The starting design is a 63-residue minibinder against the molecular chaperone Tir from Noviherbaspirillum.

Target: MTANYRYLIEDFCKLCGLENSGQIMRGGPVVVDGSMFSLIYSETVNPDIMFIYCDCGDVPLGRQADAYKALLEANLFLYTGTGPSFTVSDETGRVLLVDQYPLRDKSAPEELRNVLSQLAALAKEWRTDHFLEKSASRFRSSSARIPGLNWPS

Starting design: KVKISKEIFLFFVDLKYKVLLRELRIRGLSTEEAIEEVEEEFMEILEEYLESDDDEFEVNVVN

Modelled complex:
Amino acid sequence: MTANYRYLIEDFCKLCGLENSGQIMRGGPVVVDGSMFSLIYSETVNPDIMFIYCDCGDVPLGRQADAYKALLEANLFLYTGTGPSFTVSDETGRVLLVDQYPLRDKSAPEELRNVLSQLAALAKEWRTDHFLEKSASRFRSSSARIPGLNWPS
Amino acid sequence: KVKISKEIFLFFVDLKYKVLLRELRIRGLSTEEAIEEVEEEFMEILEEYLESDDDEFEVNVVN
């Protein structure tokens, strides 16, 4: 087990006033800004990466196709080559927001706190309106069309 | 701190296991090879929580 993961989680817990870093490292969730996170690491799987999974909740019944399209559009907006992605669990149908966190030799718990805050804000936006309200959605290209431009067919 | 049901807590413990299996399979391991890599540690953790008498677990909460 790499010390970099252990020190990061311990330092994150100290920063945030949390007492049970062991629970987090053994797979228990942590709630950050109202969203549930799993902070997953295994040295044998990948010694350099912590996987971040955020449970965003259900897909709205009766509007599944629209919601899935909105999630794909959000993914395009968020794409930077390494940015987070919305996914749908094949087991539960719940939306999971996923990201990879590169571990460093020097612990940066404030950086992790900020990353989790940003992900929690995205999860909250999803739960608020499922990206289906045109006035509230910054991810849908249809709400930001550029007049006069046509895509090649 | 917040209490969640044992069922919800174990959903996240199981999520860790499945994420690790998926990452090994992406690297090219078969399902059987991937299970072999993670099974012992993970089953030990699951058994620990399953043996608990508690119906609810306290989880860490960041404000």
């Amino acid at each position: 087990m790499t010390a970099n993961y252990r020190y990061l989680i311990e330092d994150f817990c100290k920063l945030c006033g949390l007492e049970n870093s062991g629970q987090i490292m053994r797979g228990g969730p942590v709630v950050v800004d109202g969203s549930m996170f799993s902070l997953i690491y295994s040295e044998t799987v990948n010694p350099d990466i912590m996987f971040i999974y955020c449970d965003c909740g259900d897909v709205p019944l009766g509007r599944q196709a629209d919601a899935y399209k909105a999630l794909l559009e959000a993914n395009l907006f968020l794409y930077t080559g390494t940015g987070p992605s919305f996914t749908v669990s094949d087991e539960t149908g719940r939306v999971l927001l996923v990201d990879q966190y590169p571990l460093r030799d020097k612990s940066a718990p404030e950086e992790l706190r900020n990353v989790l805050s940003q992900l929690a804000a995205l999860a909250k936006e999803w739960r608020t309106d499922h990206f289906l309200e045109k006035s509230a959605s910054r991810f849908r290209s249809s709400s930001a069309r550029i007049p006069g431009l046509n895509w090649p067919s | 701190k917040v209490k969640i049901s044992k069922e919800i807590f174990l959903f996240f413990v199981d999520l860790k296991y499945k994420v690790l299996l998926r990452e090994l399979r992406i690297r090219g391991l078969s399902t059987e090879e991937a299970i072999e890599e993670v099974e012992e540690e993970f089953m030990e953790i699951l058994e620990e929580y399953l043996e608990s008498d508690d119906d609810e677990f306290e989880v860490n909460v960041v404000n």

The binder's first helix lies across a target sheet, with Leu15, Val19 and Leu20 covering the target's Ile40, Val45 and Tyr53. Its C-terminal tail pairs backbone to backbone with target Val31 and Asp33, and Glu48 on its second helix forms a salt bridge with target Arg26. All structures and binding effects here are computed, not measured. Each trial modifies the reference, the best design so far.

Trial 1. Here Leu15 to Pro and Val61 to Arg sharply lower predicted binding. Leu15 packs on target Tyr53 in the reference, and Val61 on target Val31. The mutant has no reliable placement, so its contacts cannot be read. Proline may disrupt the helix, though the two mutations are not separated.

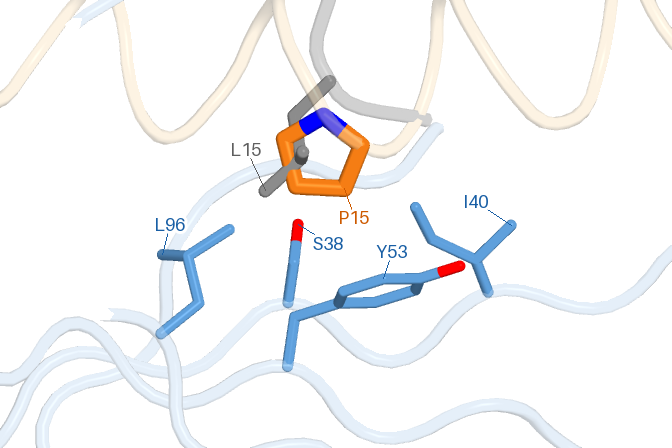
Leu15 to Pro near target Ser38, Ile40, Tyr53 and Leu96, with the old side chain gray, the new one orange and target residues blue. In every panel, a dashed line is a polar contact in that particular model; the description keeps to bonds found in a majority of the models.

Trial 2. With Glu23 to Trp, Arg27 to Val, Asn60 to Val and Val62 to Trp, predicted affinity falls. Trp23 keeps the packing on target Val45 and Phe51, but Val27 and Val60 give up side-chain hydrogen bonds to the target backbone. Trp62 loses target Phe12 and Leu18, suggesting that its ring is too large for the recess valine fills.

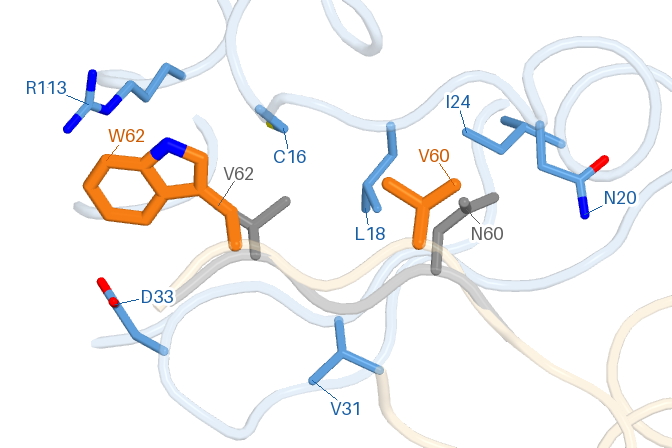
Asn60 to Val and Val62 to Trp beside target Cys16, Leu18, Asn20, Val31 and Arg113.

Trial 3. When you put Phe9 to Leu, Leu15 to Tyr, Glu58 to Met and Val62 to Ile into the binder, modelled affinity drops steeply. Leu9 loses target Gly28 and Pro29, while Tyr15 reaches beyond target Tyr53 to Ser38 and Leu96. Met58 and Ile62 keep the old contacts. Tyrosine may crowd the sheet, but the cause is unresolved.

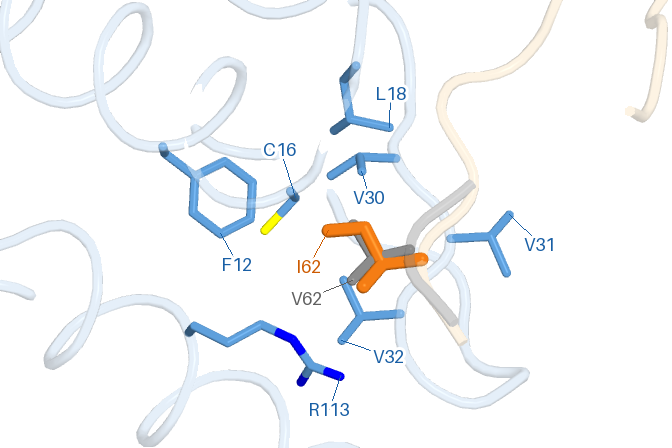
Val62 to Ile among target Phe12, Cys16, Leu18, Val32 and Arg113.

Trial 4. Due to Phe9 to Leu and Asn60 to Leu, the predicted interaction is undermined. Leu9 only grazes target Gly28 and Pro29. Leu60 keeps the packing but cannot hydrogen-bond to the backbone of target Asn20. Binder Leu15 also slips off target Tyr53, hinting at a shifted helix.

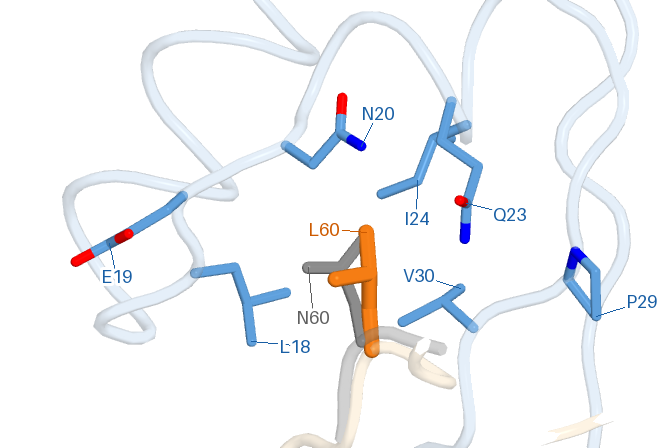
Asn60 to Leu near target Leu18, Asn20, Ile24 and Val30.

Trial 5. Here Phe9 to Gln and Leu10 to Ile reduce predicted binding. Gln9 just brushes target Gln23, Gly28 and Pro29, where the ring packed, and neither residue at position 10 holds a target contact. Lost packing could matter, but so could placing a β-branched isoleucine in a helix.

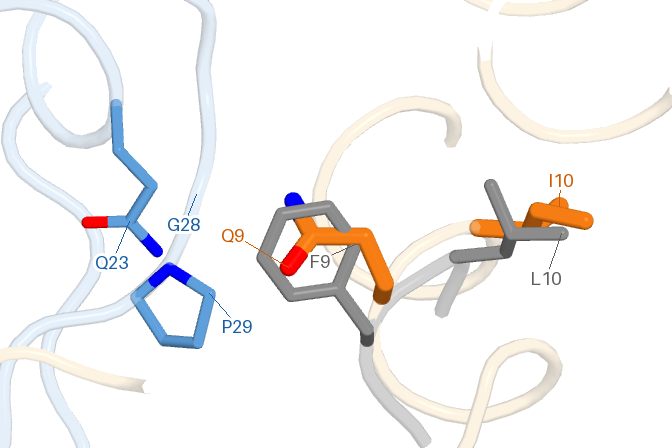
Phe9 to Gln and Leu10 to Ile, with target Gln23, Gly28 and Pro29.

Trial 6. With Val2 to Ile, Lys16 to Arg and Asn60 to Pro, computed affinity rises. The longer Ile2 reaches target Val31. Arg16 trades lysine's hydrogen bond to the backbone of target Met25 for one to Tyr41. Pro60 gives up target Asn20 but keeps the backbone pairing with Val31, and its ring may stiffen the tail. That Asn20 bond is evidently dispensable in this setting. All three mutations enter the reference, with no way to divide the credit.

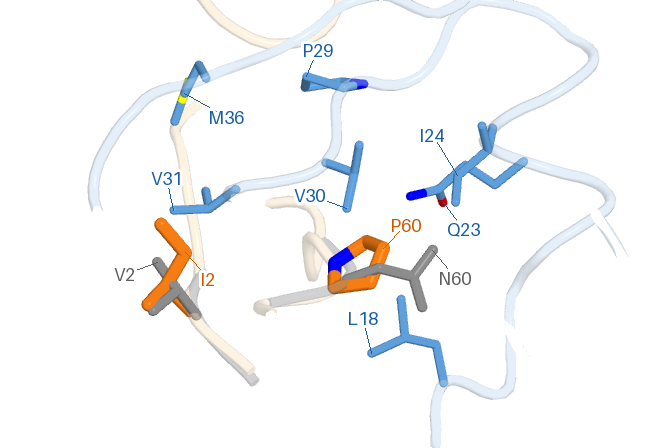
Asn60 to Pro and Val2 to Ile near target Leu18, Ile24, Val30 and Val31.

Trial 7. When you put Val19 to Glu, Leu20 to His, Glu23 to Leu and Glu37 to His into the binder, predicted affinity falls a long way. Glu19, His20 and His37 gain hydrogen bonds to target Tyr53, Ser42 and Thr44, respectively, and Leu23 packs as glutamate did. However, position 19 loses target Ile40 and position 20 loses Val45. The new bonds probably fail to repay the cost of burying polar groups on a hydrophobic patch.

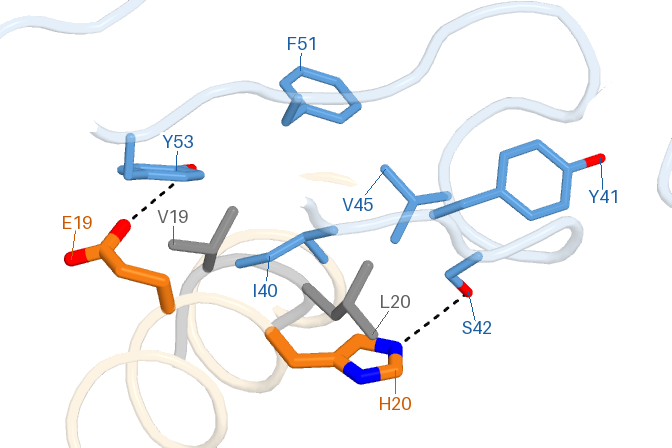
Leu20 to His and Val19 to Glu over target Ile40, Ser42, Val45 and Tyr53.

Trial 8. Due to Lys1 to Ser, Glu7 to Ser, Phe11 to Trp and Glu58 to Asp, the modelled interaction is reinforced. Ser1 gives up a salt bridge with target Glu19, and position 7 stays free of the target. Trp11 rests on target Thr92 as phenylalanine did, and Asp58 retains the backbone hydrogen bond to target Gln23. These contacts do not explain the gain. All four mutations are carried forward.

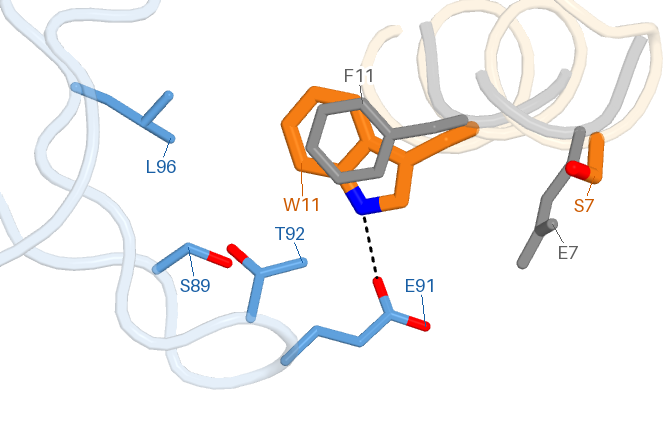
Phe11 to Trp and Glu7 to Ser, with target Ser89, Glu91, Thr92 and Leu96.

Trial 9. Here Phe9 to Met, Leu15 to Ile, Val19 to Thr and Glu48 to Arg greatly weaken predicted binding. Met9 keeps only target Pro29, and Ile15 still meets Tyr53. Thr19 hydrogen-bonds to that tyrosine but brings a hydroxyl against target Ile40 and Phe51. Arg48 replaces the salt bridge to target Arg26 with a like-charge pair. Repulsion and the buried hydroxyl are both plausible costs.

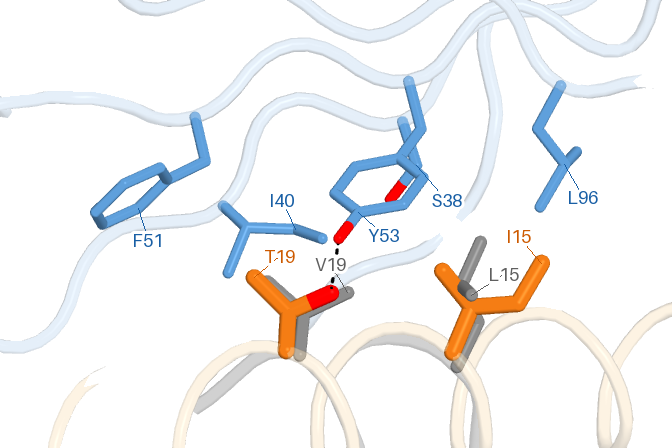
Val19 to Thr and Leu15 to Ile beside target Ile40, Phe51 and Tyr53.

Trial 10. With Glu37 to Ala and Val38 to Leu, predicted affinity stays about where it was. Both sit on the second helix and only skim the target loop at Ser42, Thr44 and Val45. Little contact exists before or after, which probably explains the tolerance. The reference is unchanged.

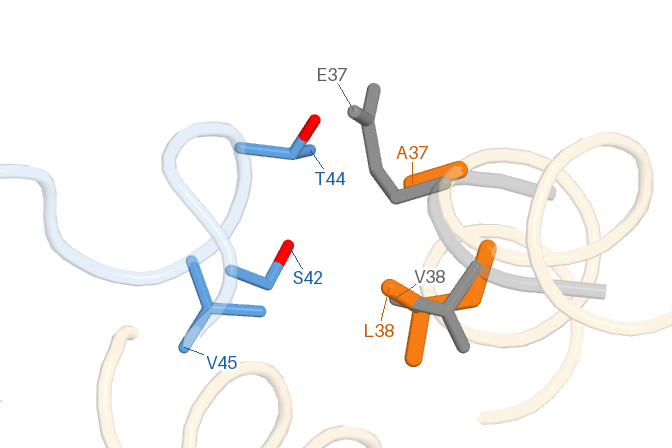
Val38 to Leu and Glu37 to Ala near target Ser42, Thr44 and Val45.

Trial 11. When you put Trp11 to Phe, Glu37 to Ala and Pro60 to Ala into the binder, computed affinity roughly holds. Phe11 still packs on target Thr92, and Ala37 remains peripheral. Ala60 loses target Ile24 but keeps Leu18 and the pairing with Val31. Neither tryptophan nor proline appears essential, though the reference keeps both.

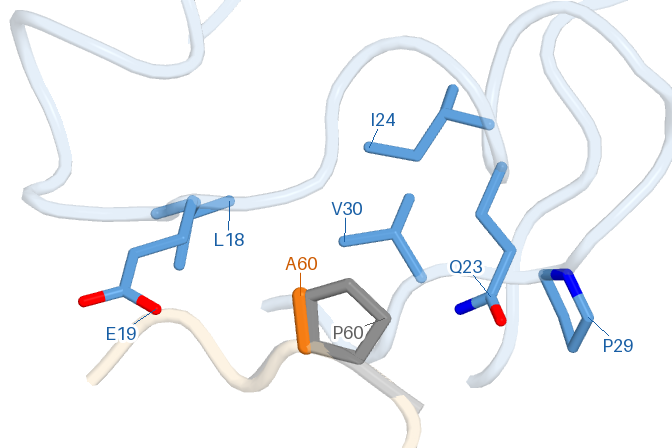
Pro60 to Ala near target Leu18, Ile24 and Val30.

Trial 12. Due to Phe12 to Leu, Val13 to Ala and Val19 to Thr, the predicted interaction is severely undermined. Leu12 keeps target Pro29 but loses Met36, and Ala13 loses a faint touch on target Arg26 and Gly27. Thr19 again hydrogen-bonds to target Tyr53. Every polar replacement at 19 so far accompanies a large loss, suggesting a need for a nonpolar side chain, although none is tested alone.

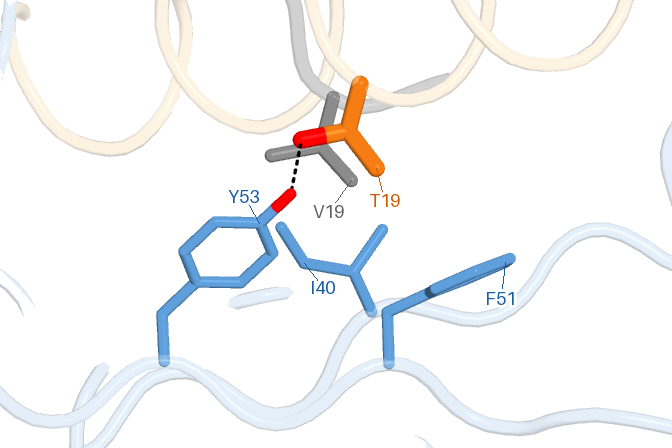
Val19 to Thr against target Ile40, Phe51 and Tyr53.

Trial 13. Here Phe9 to Ala and Glu39 to Tyr keep predicted binding about steady, and neither is adopted. Ala9 gives up all packing on target Gln23, Gly28 and Pro29, while position 39 stays off the target. Unless Tyr39 compensates, the ring at 9 matters less than its contacts imply, and its removal alone cannot account for the earlier losses.

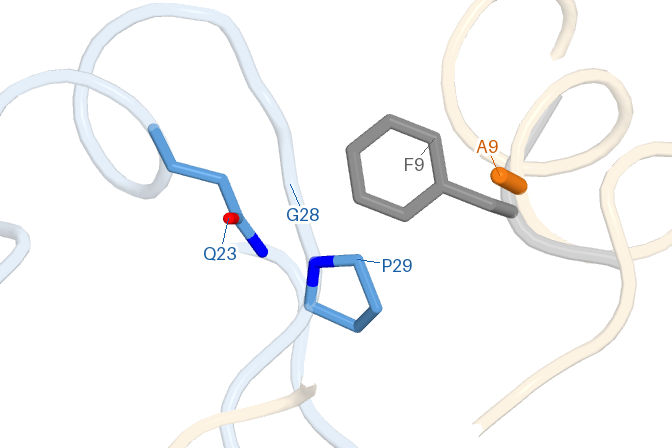
Phe9 to Ala beside target Gln23, Gly28 and Pro29.

Trial 14. With Phe9 to Gln and Pro60 to Asn, modelled affinity declines. Gln9 swaps packing for a hydrogen bond to target Gln23, and Asn60 restores the bond to the backbone of Asn20. Meanwhile, binder Ile2 leaves target Val31 and Val59 leaves target Val30. The added polar bonds may not make up for looser packing along the strand.

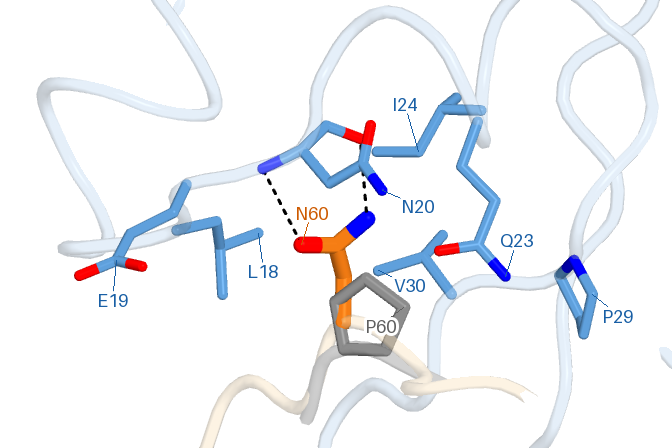
Pro60 to Asn near target Leu18, Asn20, Ile24 and Val30.

Trial 15. When you put Ile2 to Gln, Leu20 to Tyr and Val59 to Thr into the binder, predicted affinity falls sharply. Gln2 scarcely reaches target Val31, and Thr59 sets a hydroxyl by target Pro29 and Val30. Tyr20 keeps leucine's partners, but binder Val19 loses target Ile40 and Arg16 loses its bond to Tyr41. The larger ring may push the helix away, while the polar substitutions may weaken strand packing.

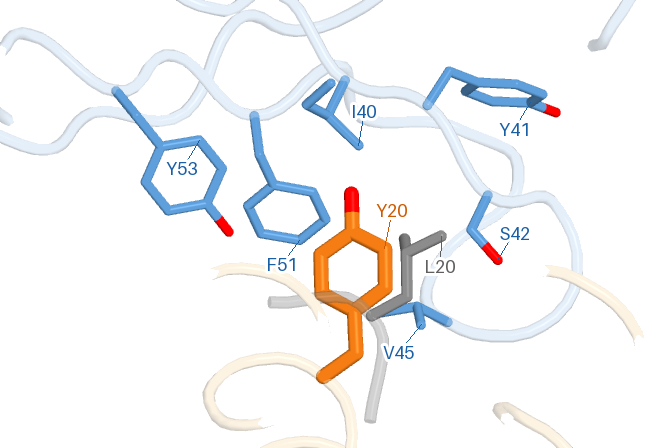
Leu20 to Tyr over target Ile40, Tyr41, Ser42 and Val45.

Trial 16. Due to Ile26 to Arg and Glu39 to Tyr, the predicted interaction is strengthened. Neither position has a steady target contact before or after. Elsewhere, binder Glu23 gains a hydrogen bond to target Asn46, and Asn63 loses its backbone bond to target Arg113. The effect is presumably indirect, perhaps through how the two helices sit together. Both mutations are kept.

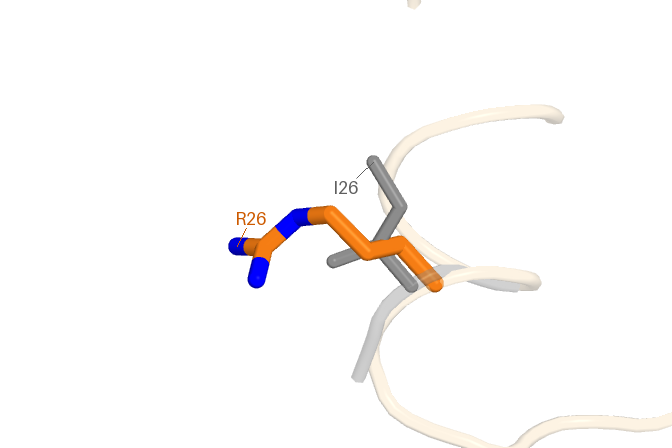
Ile26 to Arg in the binder, with no target residue near enough to draw.

This last design is the best overall, with a confidently modelled interface and predicted binding far stronger than at the start. It combines the mutations of trials 6, 8 and 16.

Final design: SIKISKSIFLWFVDLRYKVLLRELRRRGLSTEEAIEEVYEEFMEILEEYLESDDDEFDVPVVN

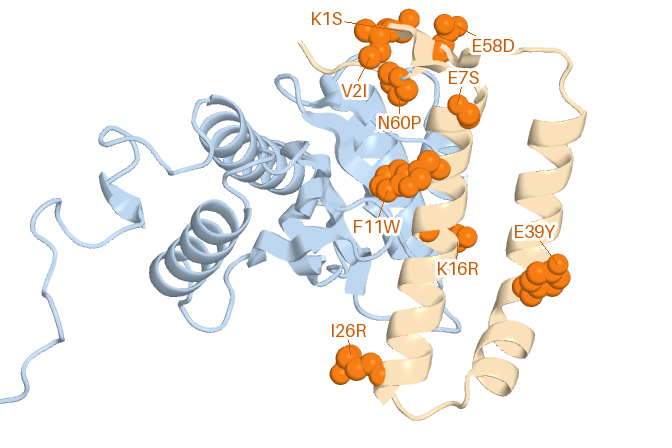
The final complex, with the target pale blue, the binder pale orange and side chains that differ from the start as orange spheres.

The predictions favor a nonpolar helix face over the target's sheet: Phe12 on target Pro29 and Met36, Leu15 on Tyr53, and compact Val19 and Leu20 on the patch formed by Ile40, Val45, Phe51 and Tyr53. Around it, they favor Arg16 reaching the target backbone and an acidic residue at 48 facing target Arg26. The tail should keep its backbone pairing with target Val31, with proline or alanine at 60, valine at 62, and nonpolar Ile2, Val59 and Val61 alongside. Positions 9, 11, 37 and 38 tolerate at least some substitutions.

The predictions disfavor proline at 15, polar groups at 19, bulky rings at 15, 20 or 62, and a positive charge at 48. Because mutations come in groups, these preferences are inferences, but extra hydrogen bonds repeatedly fail to rescue designs that disturb the hydrophobic packing.